Researcher: An exposed phenylalanine on a strand stands out at this site, beside a helical surface of alanines, nonpolar side chains and charges. The target is a putative quinol monooxygenase from Actinomycetes, and the binder is a 90-residue helical minibinder.

Target sequence: MVVAILQARLGQEDVLETALCEVAARTREEQGAVAYTVGRQNGGRFLVAERYADREACDAHFAASYVADLLARFPELLDGEPQVEFTHVVTGFVR

Starting binder: MSSKEERRKMAKKALRKLEKILKEKKDSDDDNDYRKAMFYAGMIFLYKMDGEDVDEIVEKFESSFNKKQKEFLKKALKELGLDEFIEKVN

The predicted pose of the binder on its target:
Amino acid sequence: MVVAILQARLGQEDVLETALCEVAARTREEQGAVAYTVGRQNGGRFLVAERYADREACDAHFAASYVADLLARFPELLDGEPQVEFTHVVTGFVR
Amino acid sequence: MSSKEERRKMAKKALRKLEKILKEKKDSDDDNDYRKAMFYAGMIFLYKMDGEDVDEIVEKFESSFNKKQKEFLKKALKELGLDEFIEKVN
Repeated sequence: MVVAILQARLGQEDVLETALCEVAARTREEQGAVAYTVGRQNGGRFLVAERYADREACDAHFAASYVADLLARFPELLDGEPQVEFTHVVTGFVR
Repeated sequence: MSSKEERRKMAKKALRKLEKILKEKKDSDDDNDYRKAMFYAGMIFLYKMDGEDVDEIVEKFESSFNKKQKEFLKKALKELGLDEFIEKVN
């Protein structure tokens, strides 16, 4: 499981949301992507929760060109640096 | 526009280089520590290419890393040609 916290620069909130929605749509087509959920809080703070079938699927996602394109925009879109954690899934479910 | 495309090309190259290192760590108990370190080394690279002063960012990243993650960060920085920042990782 991957968890990301992204604080948008003032005025970039909707641009970041659109970019994340586009990445989510592309990620949905990845065979190894189990979940990709984007939440937005007041003030343009975004939380992204990601789950991949295995570590190879996770690595394939982060090697994808549309992910690299998003990361290259972070200096212009984010206030500060992204916070990202990589975890082993212990338990969970999706309905 | 040309500069934006150039940054994207360099980002892809950097991520592929780090992916090779990650494959060497396959089946390791610490592979997630390595993924975090590689991700952040890539971000340092991208911010530097954008013209940012990354010294403060490196210090912030270092403060959120454990000892193993710091070791992996130094390795990833070396692979990306960012040796000048290795000394800032304690």

How do they meet?

Modeller: That phenylalanine is the target's Phe86. The binder's second helix lies against it and reaches across to target Leu71 and Pro75, while its first helix follows target Ala63 to Asp69. All structures and outcomes here are predictions, with no measured affinities behind them.

Researcher: Every substitution is in the binder, and each trial is compared with the running best. Take L46V first, in the second helix, where leucine touches target Leu71 and Ala72.

Modeller: It ranks higher and becomes the running best. Valine sits against target Ala72 and Pro75, and binder Tyr47 gains contact with target Phe74. A shorter nonpolar side chain probably lets the helix settle more snugly.

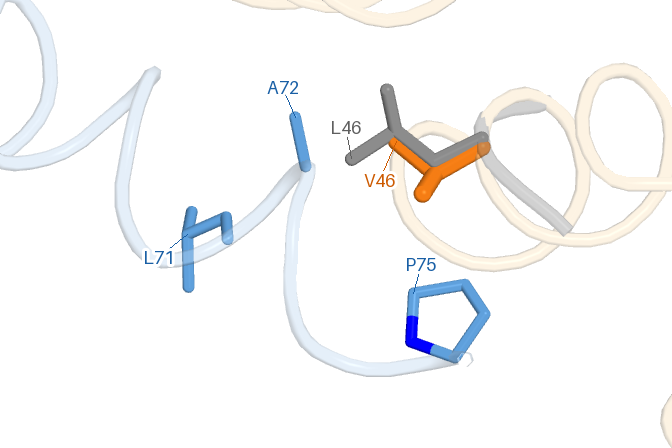
L46V beside target Leu71, Ala72 and Pro75, with the old side chain gray, the new one orange and target residues blue. The close-ups each come from a single predicted structure, whose polar contacts are dashed; the text goes by what most predictions agree on, which may be fewer bonds.

Researcher: What about D33N, also in the second helix? The aspartate has no lasting contact with the target.

Modeller: A predicted loss. Asparagine makes none either, and binder Lys12 loses touch with target Asp69. The contacts offer no clear cause.

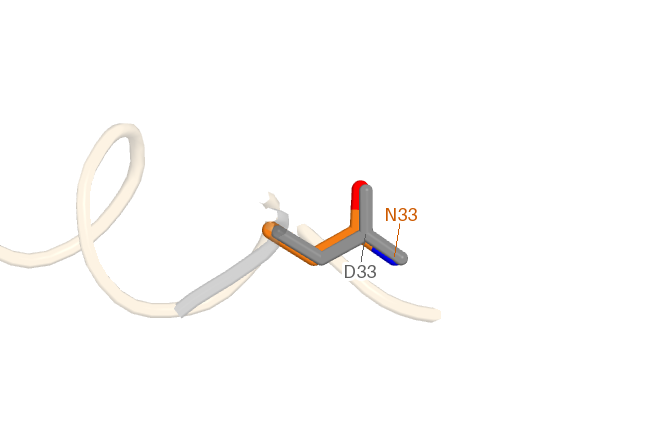
D33N, with no target residue close enough to be drawn.

Researcher: R35Q changes a second-helix arginine that lies against target Arg55 and Phe86 and forms a salt bridge with Asp59.

Modeller: The modelled interface deteriorates sharply. Glutamine still touches target Arg55 and Phe86, but the salt bridge goes and the binder shifts. That charge pair may help hold this design in place.

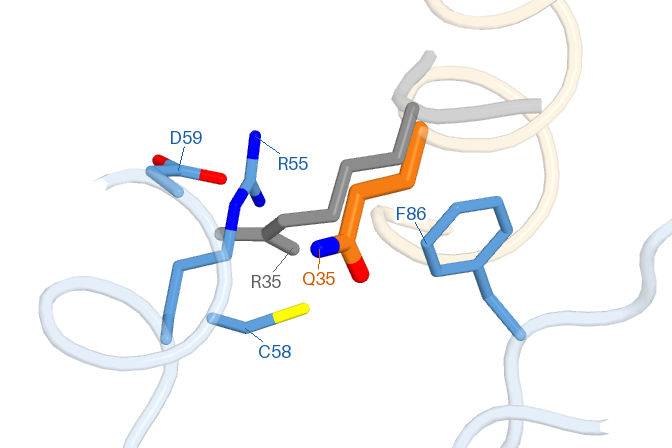
R35Q with target Arg55, Asp59 and Phe86.

Researcher: And R35L, at the same arginine?

Modeller: It scores below the running best, though less severely. Leucine keeps only target Phe86. Both replacements give up the bridge to target Asp59, a plausible shared cost.

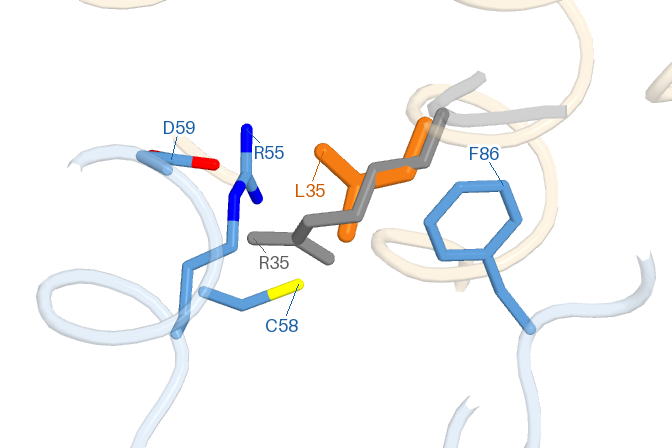
R35L with target Arg55, Asp59 and Phe86.

Researcher: V46T adds a hydroxyl where valine meets target Ala72 and Pro75. How does it fare?

Modeller: It ranks lower. Threonine has a similar shape and the same neighbours, so its polarity probably suits this nonpolar patch less well.

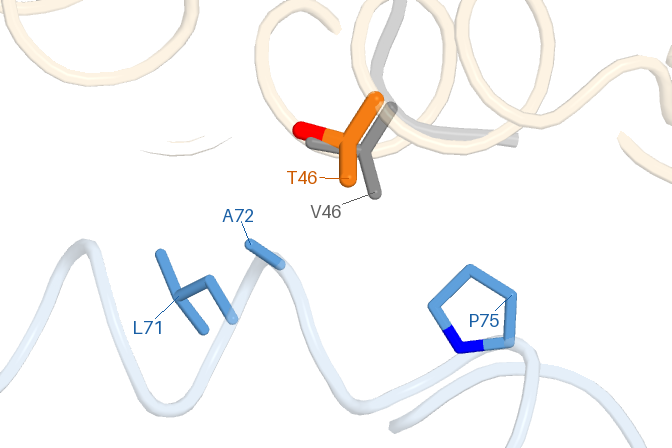
V46T with target Leu71, Ala72 and Pro75.

Researcher: Next is K4L+R35Q+Y40D+I57L. In the first helix, Lys4 pairs with target Glu76. Arg35 bridges to target Asp59, and Tyr40 hydrogen-bonds to the backbone of target Pro82 and Val84. Ile57, in the third helix, has no persistent target contact.

Modeller: A large predicted gain, and all four are carried forward. Leu4 meets target Arg73, Gln35 hydrogen-bonds to target Asp59 while touching Phe86, and Leu57 reaches target Glu81. Asp40 has no steady partner on the target. No single substitution can take the credit. R35Q alone ranks far lower and lacks that hydrogen bond, so its effect seems to depend on context.

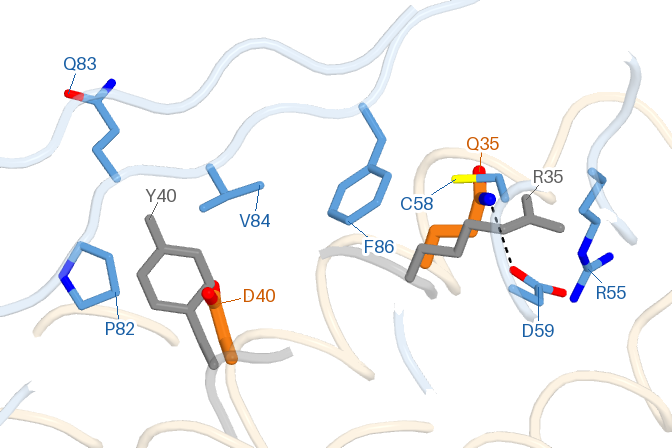
R35Q and Y40D with target Arg55, Asp59, Pro82, Val84 and Phe86.

Researcher: What does R8Y do? This first-helix arginine now rests against target Asp69 and Ala72.

Modeller: It scores far below the running best, and the binder can no longer be placed reliably. A rigid, uncharged ring may be a poor substitute for a flexible, positive side chain near an aspartate.

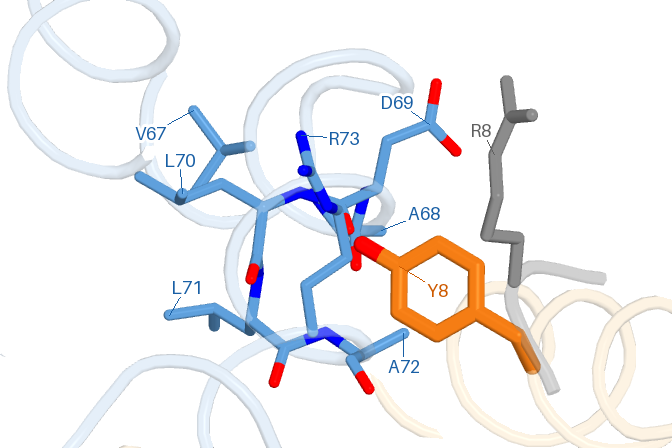
R8Y laid onto the earlier design's pose, with target Asp69, Ala72 and Arg73.

Researcher: N32H is in the second helix, where asparagine touches target Phe86, Thr87 and His88 and hydrogen-bonds to the last.

Modeller: A large predicted loss, with the binder's position uncertain. The bulkier ring may fail to reproduce the amide's hydrogen bonding.

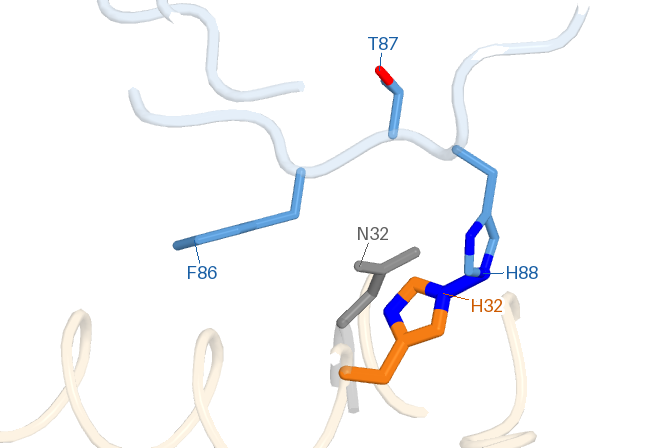
N32H with target Phe86, Thr87 and His88.

Researcher: One turn along is K36I. Lysine hydrogen-bonds to the backbone of target Val84, pairs with Glu85 and touches Phe86.

Modeller: This ranks far lower, again without a dependable pose. Isoleucine can supply neither polar interaction with the strand, which likely accounts for it.

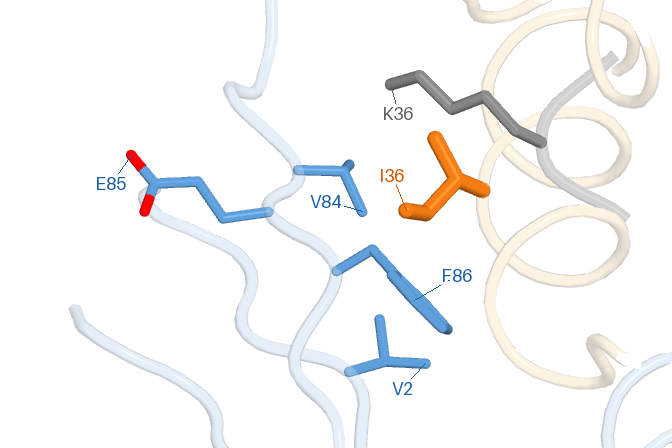
K36I with target Val84, Glu85 and Phe86.

Researcher: How about R8L, back at the arginine beside target Asp69 and Ala72?

Modeller: The modelled interface deteriorates greatly. Leucine keeps both neighbours, but binder Leu4 loses target Arg73 and binder Val46 loses target Leu71. Taken with tyrosine, this suggests that arginine's charge or reach matters.

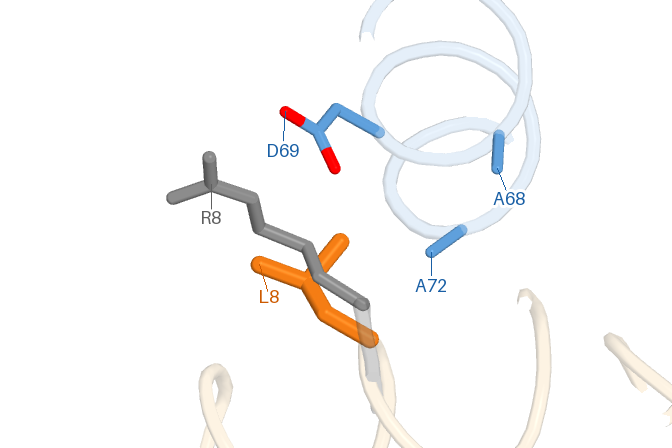
R8L with target Ala68, Asp69 and Ala72.

Researcher: V46A trims the valine, which now touches target Leu71, Ala72 and Pro75.

Modeller: It scores far below the running best. Alanine retains only target Leu71, and binder Phe39 loses that same residue. The patch appears to favor valine's size, with leucine too long and alanine too small.

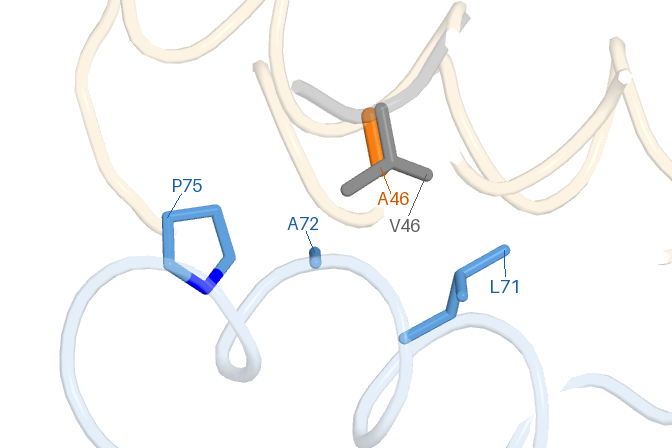
V46A with target Leu71, Ala72 and Pro75.

Researcher: In the third helix, Lys60 lies against target Glu81 and forms a salt bridge with it. What happens with K60E?

Modeller: The predicted loss is large, and no trustworthy arrangement emerges. Reversing the charge probably turns attraction into repulsion.

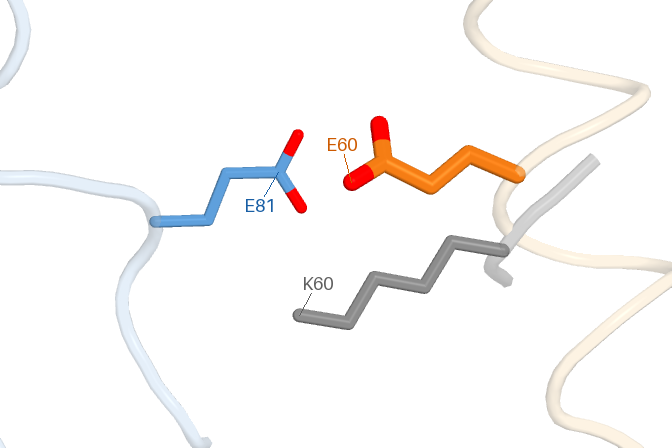
K60E with target Glu81.

Researcher: And L57V, whose leucine also touches target Glu81?

Modeller: It ranks much lower. Valine only grazes the glutamate, and binder Val46 loses target Leu71. Leucine's reach seems useful here, as the earlier isoleucine also makes no lasting contact.

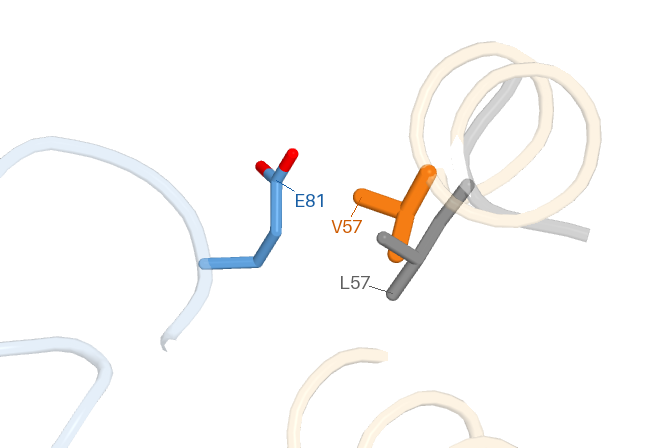
L57V with target Glu81.

Researcher: K12R keeps the charge of a first-helix lysine that touches target Ser65.

Modeller: The modelled interface improves, giving a new running best. Arginine keeps target Ser65, adds Ala68 and forms a salt bridge with Asp69. Binder Arg16 also gains a hydrogen bond to the backbone of target Ala63. The longer side chain probably spans this stretch of helix better.

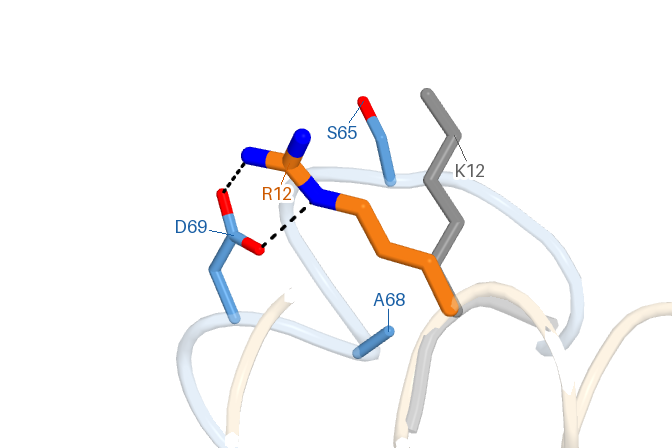
K12R with target Ser65, Ala68 and Asp69.

Researcher: Consider L15D+E19Q+K25L+F39S. Leu15 touches target Ala68, Glu19 touches target Ala63, and Lys25 brushes target Arg55. In the second helix, Phe39 sits among target Phe62, Leu71, Pro82, Val84 and Phe86.

Modeller: Together they score far below the running best. Ser39 keeps only target Phe86, Asp15 merely skims target Phe62 and Ala63, Gln19 keeps target Ala63, and Leu25 has no stable contact. Emptying the hydrophobic pocket and putting a charge at 15 are likely costs, though neither is isolated.

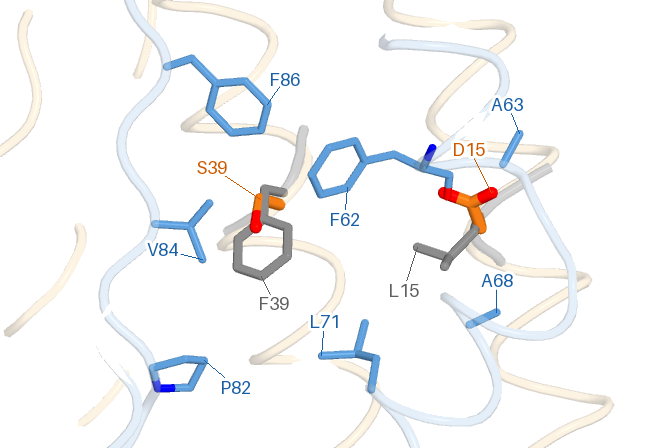
F39S and L15D with target Phe62, Ala68, Leu71, Pro82, Val84 and Phe86.

Researcher: What of L15M+K25Q+N32Y+F61R? Leu15 and Lys25 are as before, Asn32 hydrogen-bonds to target His88 and its backbone, and third-helix Phe61 touches target Glu81.

Modeller: The combination ranks lower. Met15 reaches target Ala68 and Leu71, Arg61 hydrogen-bonds to the backbone of target Pro82, and Gln25 finds no lasting partner. Tyr32 touches target Phe86, Thr87 and His88 without the hydrogen bonds. Their loss may outweigh the additions, but the effects cannot be separated.

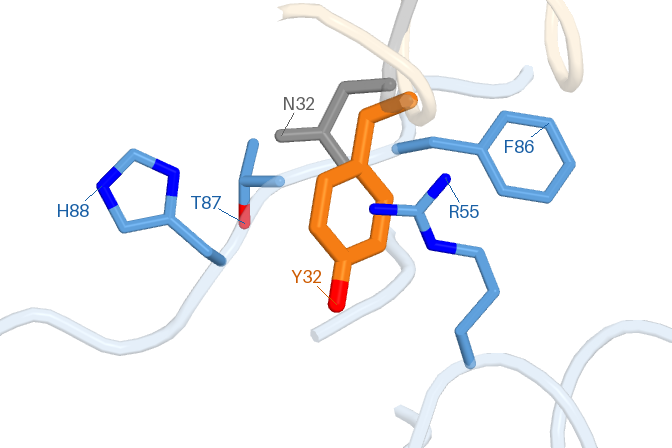
N32Y with target Phe86, Thr87 and His88.

Researcher: Then there is R8M+A11V+L15S+N32F. Arg8 now touches target Asp69, Ala72 and Arg73 and hydrogen-bonds to the Asp69 backbone. Ala11 and Leu15 meet target Ala68, and Asn32 bonds to target His88.

Modeller: A predicted loss. Met8 and Phe32 keep their neighbours but lack the hydrogen bonds. Val11 adds target Ala72, while Ser15 is left with only faint contacts. The missing polar interactions fit the other trials at 8 and 32, though any of the four could contribute.

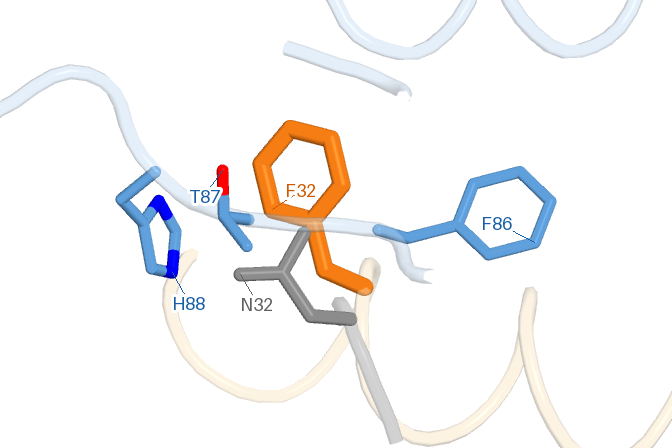
N32F with target Phe86, Thr87 and His88.

Researcher: L22I swaps isomers in the first helix. Leucine lies against target Arg55 and Asp59, and its backbone hydrogen-bonds to that arginine.

Modeller: The modelled interface deteriorates markedly. The backbone bond survives, but the packing goes, as do hydrogen bonds from binder Arg8 and Arg16. Branching closer to the backbone may spoil the fit and disturb the helix's seating.

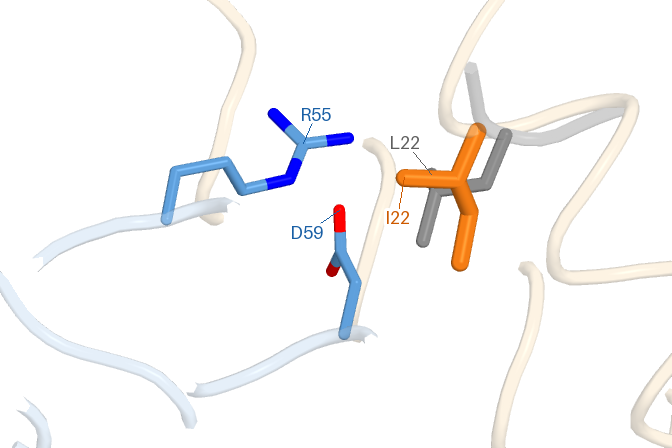
L22I with target Arg55 and Asp59.

Researcher: How does R12K+E19K+L22A+Q35R compare? Arg12 pairs with target Asp69, Glu19 touches target Ala63, Leu22 meets target Arg55 and Asp59, and Gln35 hydrogen-bonds to that aspartate.

Modeller: It ranks far lower. Lys12 keeps the salt bridge but loses target Ser65, Lys19 still touches target Ala63, and Arg35 restores the bridge to target Asp59. Ala22 loses its hold on the target. That echoes L22I, and R12K undoes an earlier gain, but the blame cannot be divided.

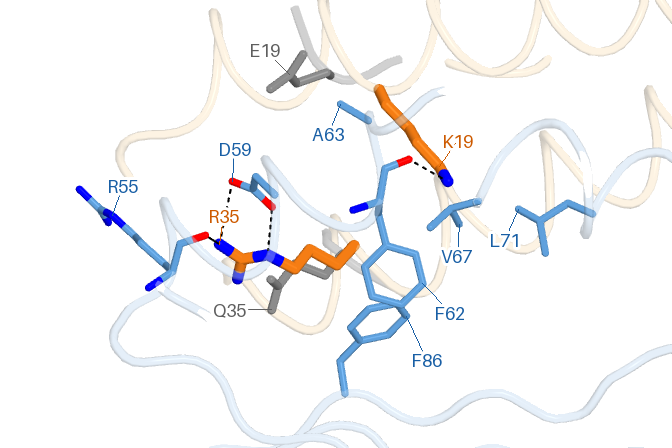
Q35R and E19K with target Arg55, Asp59, Ala63 and Phe86.

Researcher: Which design comes out best overall?

Modeller: The one carrying K4L+K12R+R35Q+Y40D+L46V+I57L. It ranks far higher than the start, and its interface is predicted with confidence.

Final binder: MSSLEERRKMARKALRKLEKILKEKKDSDDDNDYQKAMFDAGMIFVYKMDGEDVDELVEKFESSFNKKQKEFLKKALKELGLDEFIEKVN

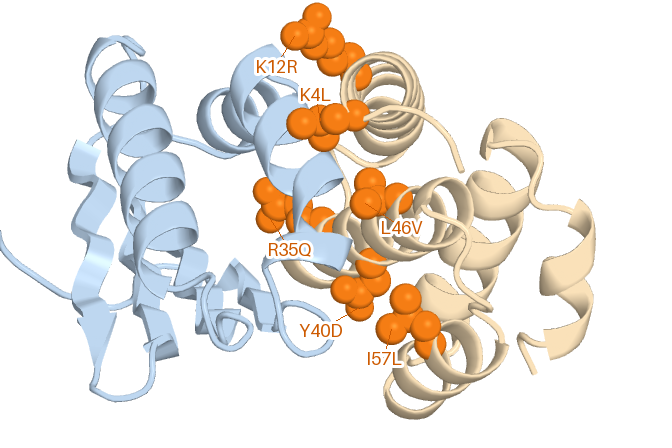
The final complex, with the target pale blue, the binder pale orange and side chains that differ from the start as orange spheres.

Researcher: So what does this target want from a binder?

Modeller: The predictions favor a closely fitted nonpolar centre. Binder Phe39 fills the pocket around target Phe62, Leu71 and Phe86, although it is only ever changed alongside other residues. Binder Met43 and Tyr47 extend that surface, and Val46 suits target Ala72 and Pro75. Leucines are favored at binder 22, against target Arg55 and Asp59, and at 57, against target Glu81.

Around the centre, they favor arginines at binder 8 and 12 near target Asp69, and lysines at 36 and 60 for target Glu85 and Glu81. Binder 32 suits a small amide that bonds to target His88. Binder 35 appears to need a polar link to target Asp59, from arginine or, in the right context, glutamine.

The predictions argue against rings at binder 32, uncharged residues at 8 and 36, and a negative charge at 60. They also disfavor a polar or undersized residue at 46, and side chains that branch next to the backbone at 22 and 57.